The target is a type II toxin-antitoxin system RelE/ParE family toxin from Enorma.

Target sequence: MSADDRYEIVATATFENQAREIMWYLFEVGGSLKPAESFLEEIEQAKEQLARFPYMGRTARSAALSRRGYRVLALKNHVIVYIVDDARRRVMLYGVFHQRREYEALL

Starting nanobody, numbered sequentially along the chain: EVQLVESGGGLVQPGGSLRLSCAASGGISSRDELGWFRQAPGKEREFVAAIEQSKGRTAYADSVKGRFTISADNSKNTAYLQMNSLKPEDTAVYYCAKLFLMPPTDWGQGTLVTVSS

Predicted starting complex, target first:
């Protein structure tokens, strides 16, 4: 797949703030840089994968959210919530949460 | 991208104190998130402390909690690491970096801290 077939990845301010909060949590509980680095690396890898394969995540569990186009991509301990905008060839990152949180209630 | 310059290292006896400074050349903003890291010979670089200047939020590695304090002076774009009750295992080169760009790709020279009798 060439770079010209890639979707643009667009992170909302909400996504960025949530990623920052997770980063800070990992700093607070860890004695090393590695957990926060690993989390940020997972985010970058996910962006790369979604740019090539926008629909790789599952649909949201809620029928209402699924009809609005919300999809979920699993990371090691977190999930990314996103929407694909095919018309503009963009993937909109709307949130990132711990996988055990009831994150659909927050959308 | 601004460079961050560490200073304040030196030789100190166990139980002593040092204060490290991290100064930006250029336009570091008051909302920057800054961190201190250290690398001892033969070991991987490890996290020491971080501060989010806009909220005053701090985090510390377990090995330094209660002994080290990170602070910032937003008017001077400078962060500080106050190191008290120093131990020989704190001997390392200390680096500061902007956390917004993690992982840092361009580490500076650092400042050497040696804790030895």
């Amino acid at each position: 797949m060439s770079a010209d077939d890639r979707y643009e990845i667009v992170a909302t301010a909400t996504f960025e703030n949530q990623a920052r909060e997770i980063m800070w949590y990992l700093f607070e509980v860890g004695g090393s840089l590695k957990p926060a680095e690993s989390f940020l690396e997972e985010i970058e890898q996910a962006k790369e994968q979604l740019a090539r394969f926008p629909y790789m995540g599952r649909t949201a569990r809620s029928a209402a959210l699924s009809r609005r186009g919300y999809r979920v991509l699993a990371l090691k301990n977190h999930v990314i919530v996103y929407i694909v905008d095919d018309a503009r060839r963009r993937v909109m990152l709307y949130g990132v949460f711990h996988q055990r949180r009831e994150y659909e209630a927050l959308l | 991208e601004v460079q961050l310059v560490e200073s304040g290292g030196g030789l100190v006896q166990p139980g002593g104190s040092l204060r490290l400074s991290c100064a930006a050349s250029g336009g570091i903003s008051s909302r920057d998130e800054l961190g201190w890291f250290r690398q001892a010979p033969g070991k991987e670089r490890e996290f020491v402390a971080a501060i989010e200047q806009s909220k005053g939020r701090t985090a510390y590695a377990d090995s330094v909690k209660g002994r080290f304090t990170i602070s910032a002076d937003n008017s001077k774009n400078t962060a500080y690491l106050q190191m008290n009750s120093l131990k020989p295992e704190d001997t390392a080169v200390y680096y500061c970096a902007k956390l917004f760009l993690m992982p840092p790709t361009d580490w500076g020279q650092g400042t050497l801290v040696t804790v030895s009798s």

Every structure and change in binding described here is predicted, and none is measured.

## Position 103

Does P103A hurt the nanobody's binding? No, it is predicted to help, and this variant becomes the baseline. Neither residue at this CDR3 position keeps contact with the target, but the pose shifts. Binder L101 reaches target A19, and binder K65 hydrogen-bonds to the backbone of target G31, while a salt bridge to target K34 disappears. Removing proline may let the loop settle differently.

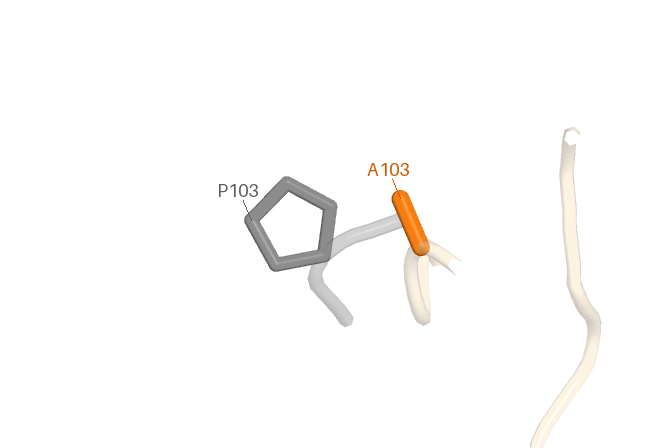
P103A, with the old binder laid onto the new pose, the old side chain gray, the new one orange and no target residue (blue elsewhere) near enough to draw. These views use one predicted model apiece and draw its polar contacts as dashes; the text goes by what most predictions agree on, which may be fewer bonds.

## Position 57

How does R57L rate as a modification? Very harmful, most likely. In CDR2, the arginine forms a salt bridge with target E21 and lies against target W24. Leucine cannot pair with a charge, and the variant has no reliable pose to inspect.

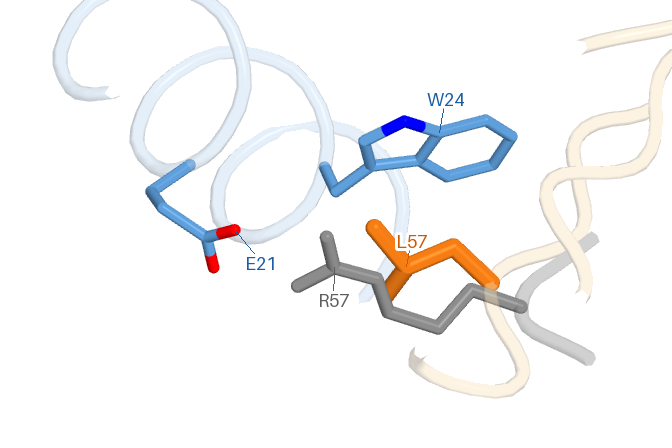
R57L laid onto the earlier pose, with target E21 and W24.

## Positions 31, 101 and 102

What's the verdict on R31L, L101W and M102L together? Favourable: predicted binding improves, and all three are carried forward. In CDR3, L101 touches target A19, R20 and M23, and the larger tryptophan extends that reach to E16 and L40. Position 102 trades target E37 and L40 for M23, W24 and L33, keeping F27. Position 31, in CDR1, has no lasting contact either way. Fuller coverage of the target's nonpolar helical surface is a plausible cause, though no single change can take the credit.

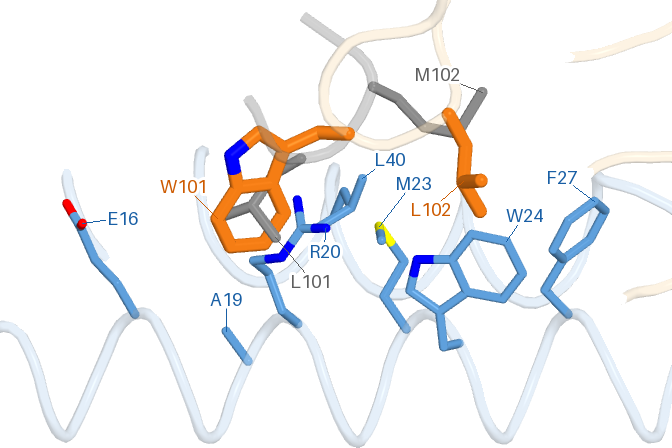
L101W and M102L, with target E16, A19, R20, M23, W24, F27 and L40.

## Position 33

Does E33D weaken the interaction? No, the modelled interaction tightens, and D33 joins the baseline. This CDR1 residue keeps its salt bridge to target R20 and its contact with W24, though it loses a hydrogen bond to W24. Binder L102 meanwhile leaves target W24 and gains A36 and L40. The shorter acid may let CDR3 seat better.

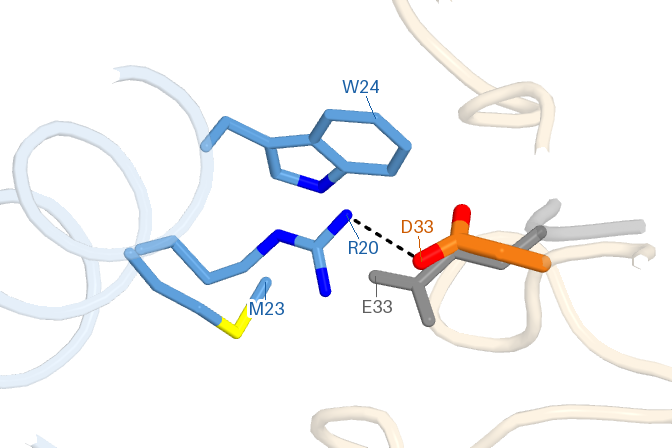
E33D, with target R20, M23 and W24.

## Positions 28 and 53

Do I28L and Q53L favour or disfavour binding? They are predicted to favour it, and both enter the baseline. Neither position, in CDR1 and CDR2 respectively, touches the target steadily before or after, and binder F37 loses contact with target L33. The contacts do not explain this gain.

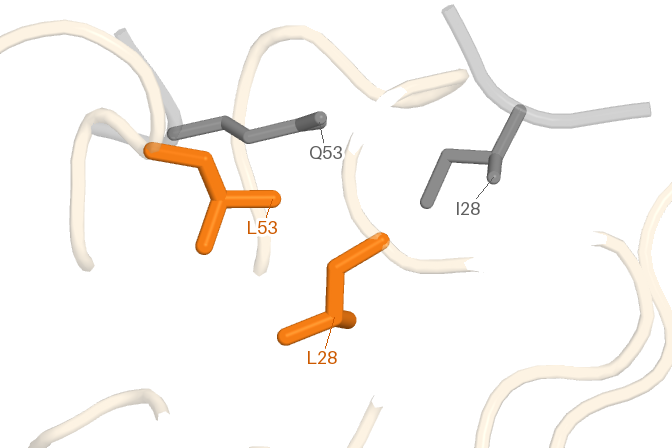
I28L and Q53L, with the old binder laid onto the new pose and no target residue close enough to show.

## Position 50

Does A50P hurt binding? Yes, badly, according to the prediction. This CDR2 alanine rests against target F27. Proline touches W24 as well, but binder D33 loses target W24 and binder R57 loses target E28. The ring may crowd its neighbours or distort the backbone, since proline has no amide hydrogen to donate.

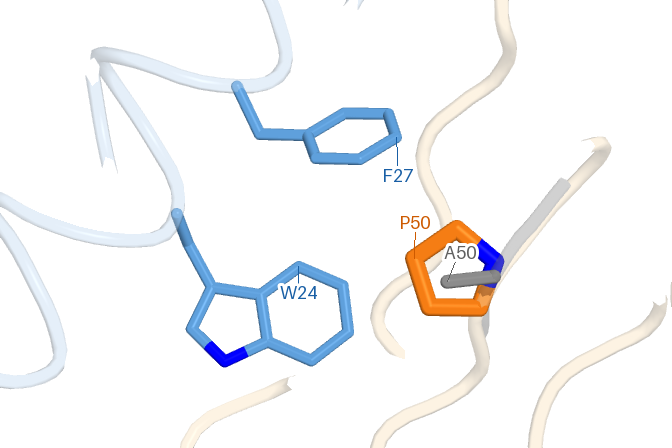
A50P, with target W24 and F27.

## Positions 30 and 52

How should we rate S30P with E52S? Harmful, most likely. In CDR2, E52 pairs with target R20 and touches W24, and serine keeps only the W24 contact. Binder R57 gains a salt bridge to target E28. Position 30 makes no steady contact, but proline could constrain CDR1, so either change might be responsible.

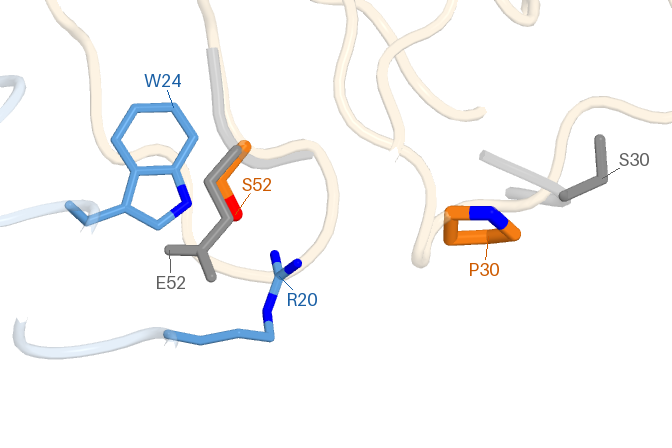
E52S and S30P, with target R20 and W24.

## Histidine at 50

What's the verdict on A50H? Strongly unfavourable, with much weaker predicted binding. Histidine touches target F27 as alanine does, but binder D33, R57 and L102 lose target W24, E28 and L33 respectively. As with proline, a larger residue here seems to displace the contacts around it.

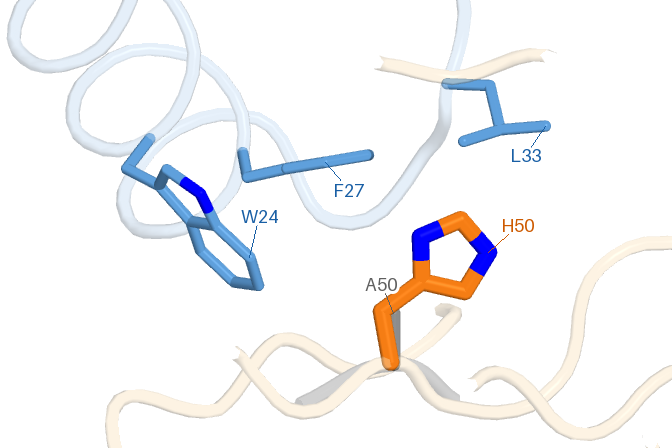
A50H, with target W24, F27 and L33.

## Glutamate at 33

Does the reversal D33E weaken the interaction? Yes, the computed interaction weakens. Both acids pair with target R20 and touch W24, but with glutamate, binder L102 loses target A36, E37 and L40. This agrees with the earlier comparison: one extra methylene seems to affect how CDR3 sits.

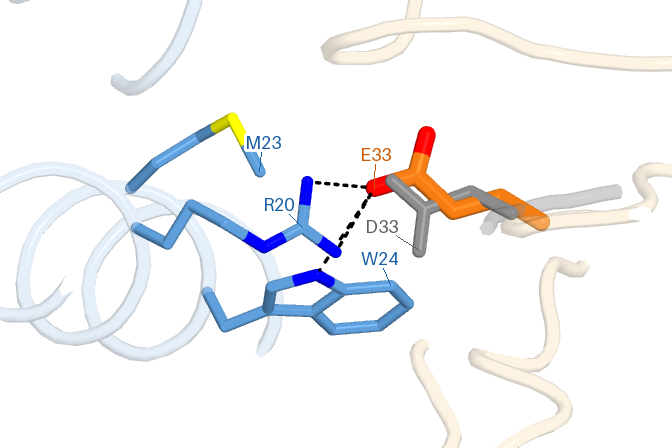
D33E, with target R20, M23 and W24.

## Positions 52, 55 and 103

Do E52S, K55N and A103K favour or disfavour binding? They do neither in the prediction, and the baseline stays. The two CDR2 changes remove salt bridges, from position 52 to target R20 and from 55 to target E21, which asparagine only grazes. Position 103 remains out of contact. A new bridge from binder R57 to target E28 may compensate, or the lost pairs may matter little.

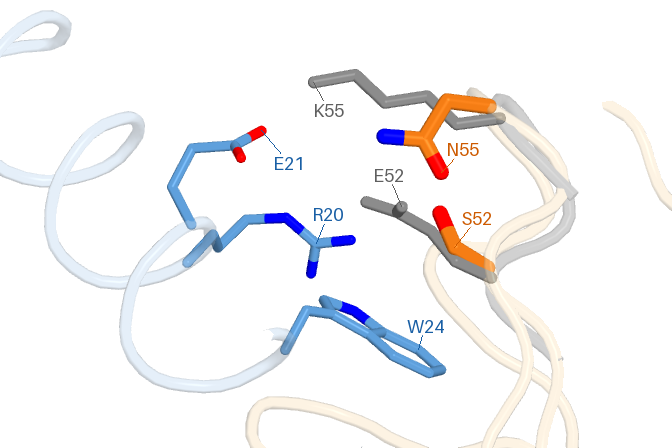
E52S and K55N, with target R20, E21 and W24.

## Positions 30, 52 and 55

Do S30P, E52S and K55N hurt binding? Yes, they are expected to. The same two salt bridges go, and binder R57 again pairs with target E28, though it no longer nestles against it. Position 30 still has no steady contact. Both weaker variants containing E52S also carry S30P, which casts suspicion on the proline, although A103K could have helped the neutral one.

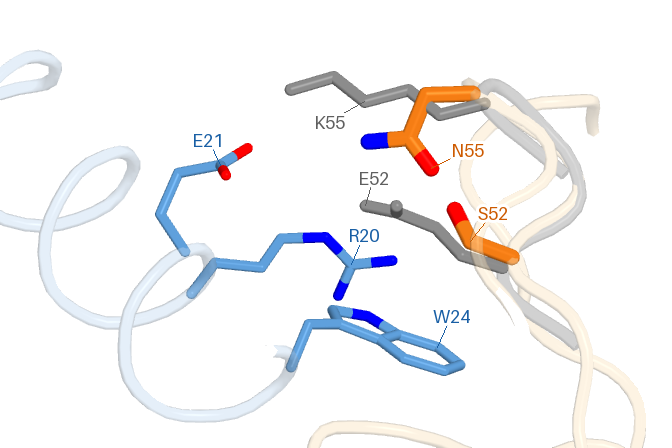
E52S and K55N, with target R20, E21 and W24.

## Positions 33, 50 and 57

How do D33E, A50V and R57K rate? Very harmful, most likely, conservative as they look. E33 keeps target R20 but loses W24, while V50 adds W24 to its F27 contact. K57 retains target E21 and W24 but loses E28, and binder K55 loses its bridge to target E21. The charges are preserved, so shape is the likelier problem, though the blame cannot be divided.

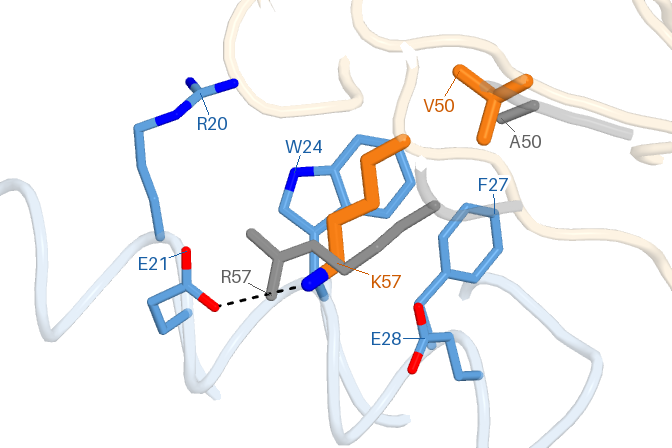
R57K and A50V, with target R20, E21, W24, F27 and E28.

## Positions 33, 52 and 59

What's the verdict on D33T, E52D and A59G? Unfavourable: predicted binding falls. Threonine keeps target W24 but cannot form the salt bridge to R20, while D52 keeps both. In CDR2, A59 leans on target F27, which glycine only brushes. Binder D32 picks up target R20, but binder R57 comes near that like charge. Poorer charge pairing and the missing methyl may both contribute.

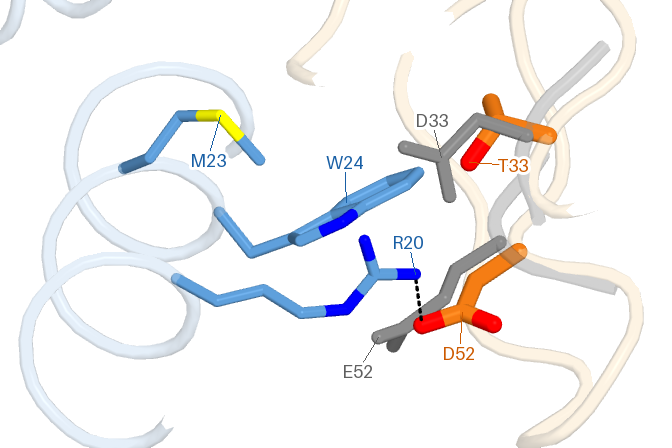
D33T and E52D, with target R20, M23 and W24.

## Positions 50, 52 and 58

Do A50F, E52W and T58I weaken the interaction? Yes, severely in the model. F50 touches target W24 as well as F27, and W52 spreads over target R20, E21 and W24 but gives up the salt bridge. Position 58, also in CDR2, stays marginal. Binder R57 switches its bridge from target E21 to E28. The aromatic rings probably overfill this region.

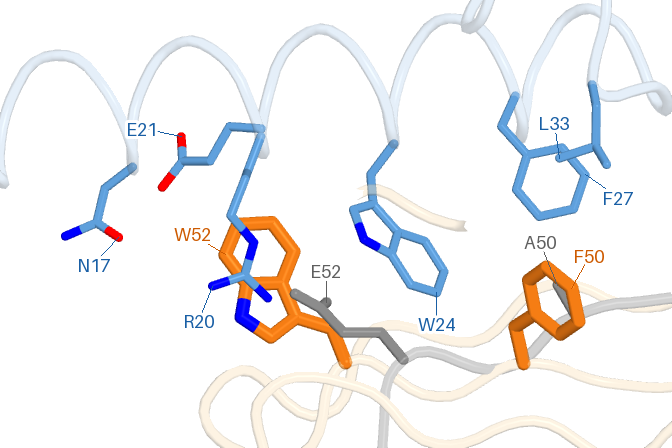
E52W and A50F, with target N17, R20, E21, W24, F27 and L33.

## Glycine at 57

Does R57G favour or disfavour binding? It is predicted to disfavour it. The salt bridge to target E21 vanishes, and glycine scarcely reaches W24 or E28. The drop is smaller than leucine's on an earlier baseline, suggesting that losing arginine is costly and a nonpolar replacement near these acids costs more.

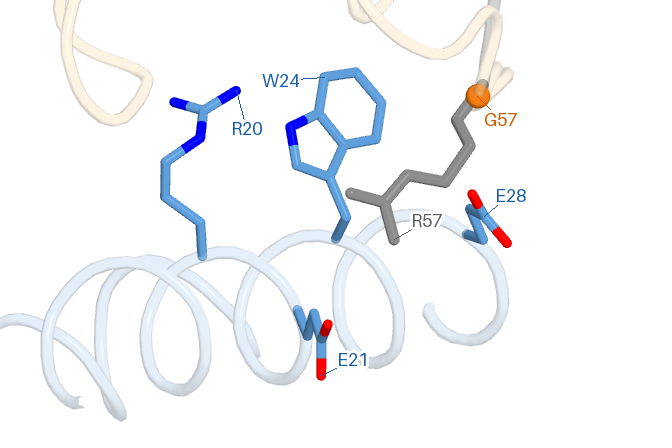
R57G, with target R20, E21, W24 and E28.

## Tyrosine at 33

Does D33Y hurt binding? Yes, the predicted loss is large. Tyrosine still touches target W24 but forms no salt bridge to R20, and binder E52 loses its own bridge to that arginine. A bulky neutral ring appears to disrupt both pairs.

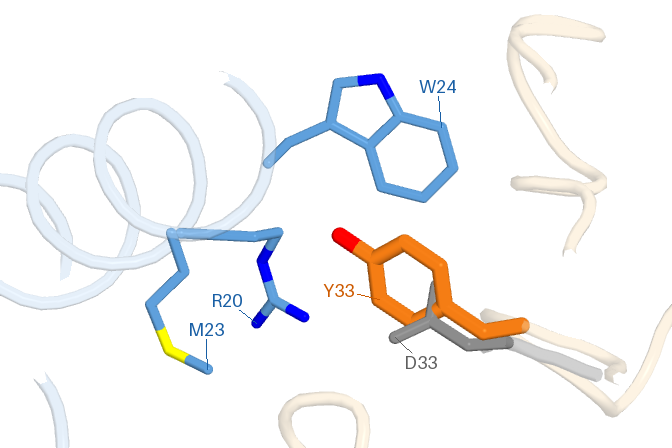
D33Y, with target R20, M23 and W24.

## Positions 52 and 57

How would you rate E52P with R57F? Very harmful, most likely. Both changes remove a charged partner, for target R20 and E21 respectively, and both replace residues that touch W24. No trustworthy pose emerges, so the new contacts are unknown, but the result echoes R57L.

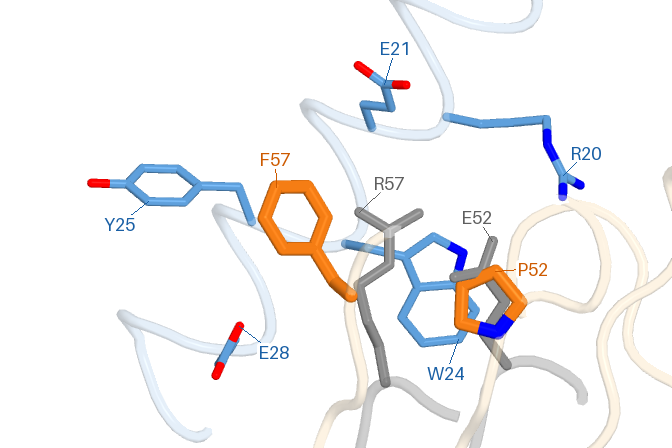
R57F and E52P, with target R20, E21, W24, Y25 and E28.

## Position 59

What's the verdict on A59H? Strongly unfavourable, with far weaker computed binding. Histidine keeps target F27, hydrogen-bonds to its backbone and reaches E28. In the framework, however, binder F47 loses target L33, and binder D62 loses its backbone hydrogen bond to target G31. The ring may prop this edge of the interface open.

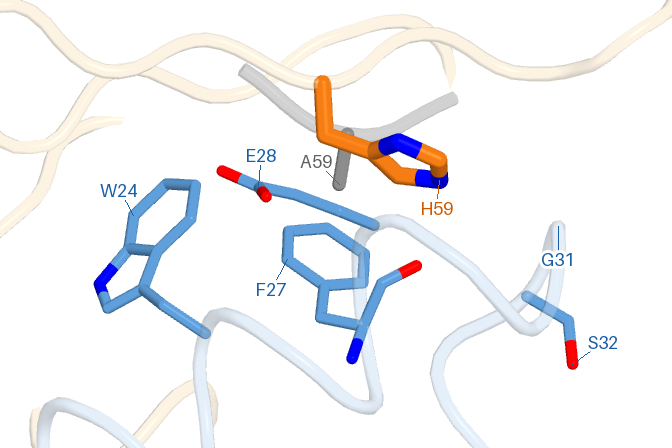
A59H, with target W24, F27, E28, G31 and S32.

## What the target asks of a binder

The best design carries I28L, R31L, E33D, Q53L, L101W, M102L and P103A. It is predicted to bind far better than the start, with a confidently modelled interface.

Its sequence: EVQLVESGGGLVQPGGSLRLSCAASGGLSSLDDLGWFRQAPGKEREFVAAIELSKGRTAYADSVKGRFTISADNSKNTAYLQMNSLKPEDTAVYYCAKLFWLAPTDWGQGTLVTVSS

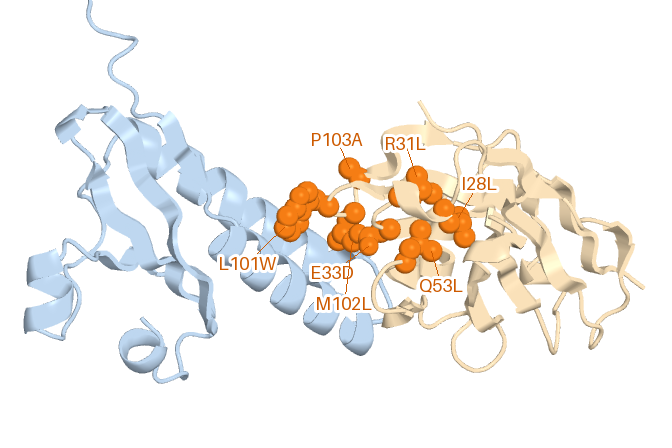
The final complex, with the target pale blue, the binder pale orange and side chains that differ from the start as orange spheres.

The predictions favour nonpolar coverage from CDR3, with W101 over target E16, A19, R20, M23 and L40, and L102 reaching across M23, F27, L33, A36, E37 and L40. Framework F47 and D62 hold the adjoining target loop at G31 and S32.

Around target W24, they favour a short acid at binder position 33 for target R20 and arginine at 57 for target E21. Binder E52 and K55 add salt bridges that appear more dispensable. Against target F27, they favour alanine at binder positions 50 and 59.

They disfavour larger residues at those two positions, a longer or aromatic side chain at 33, nonpolar replacements at 57 and, less certainly, proline at 30. A new contact seems to be worth little if it displaces its neighbours.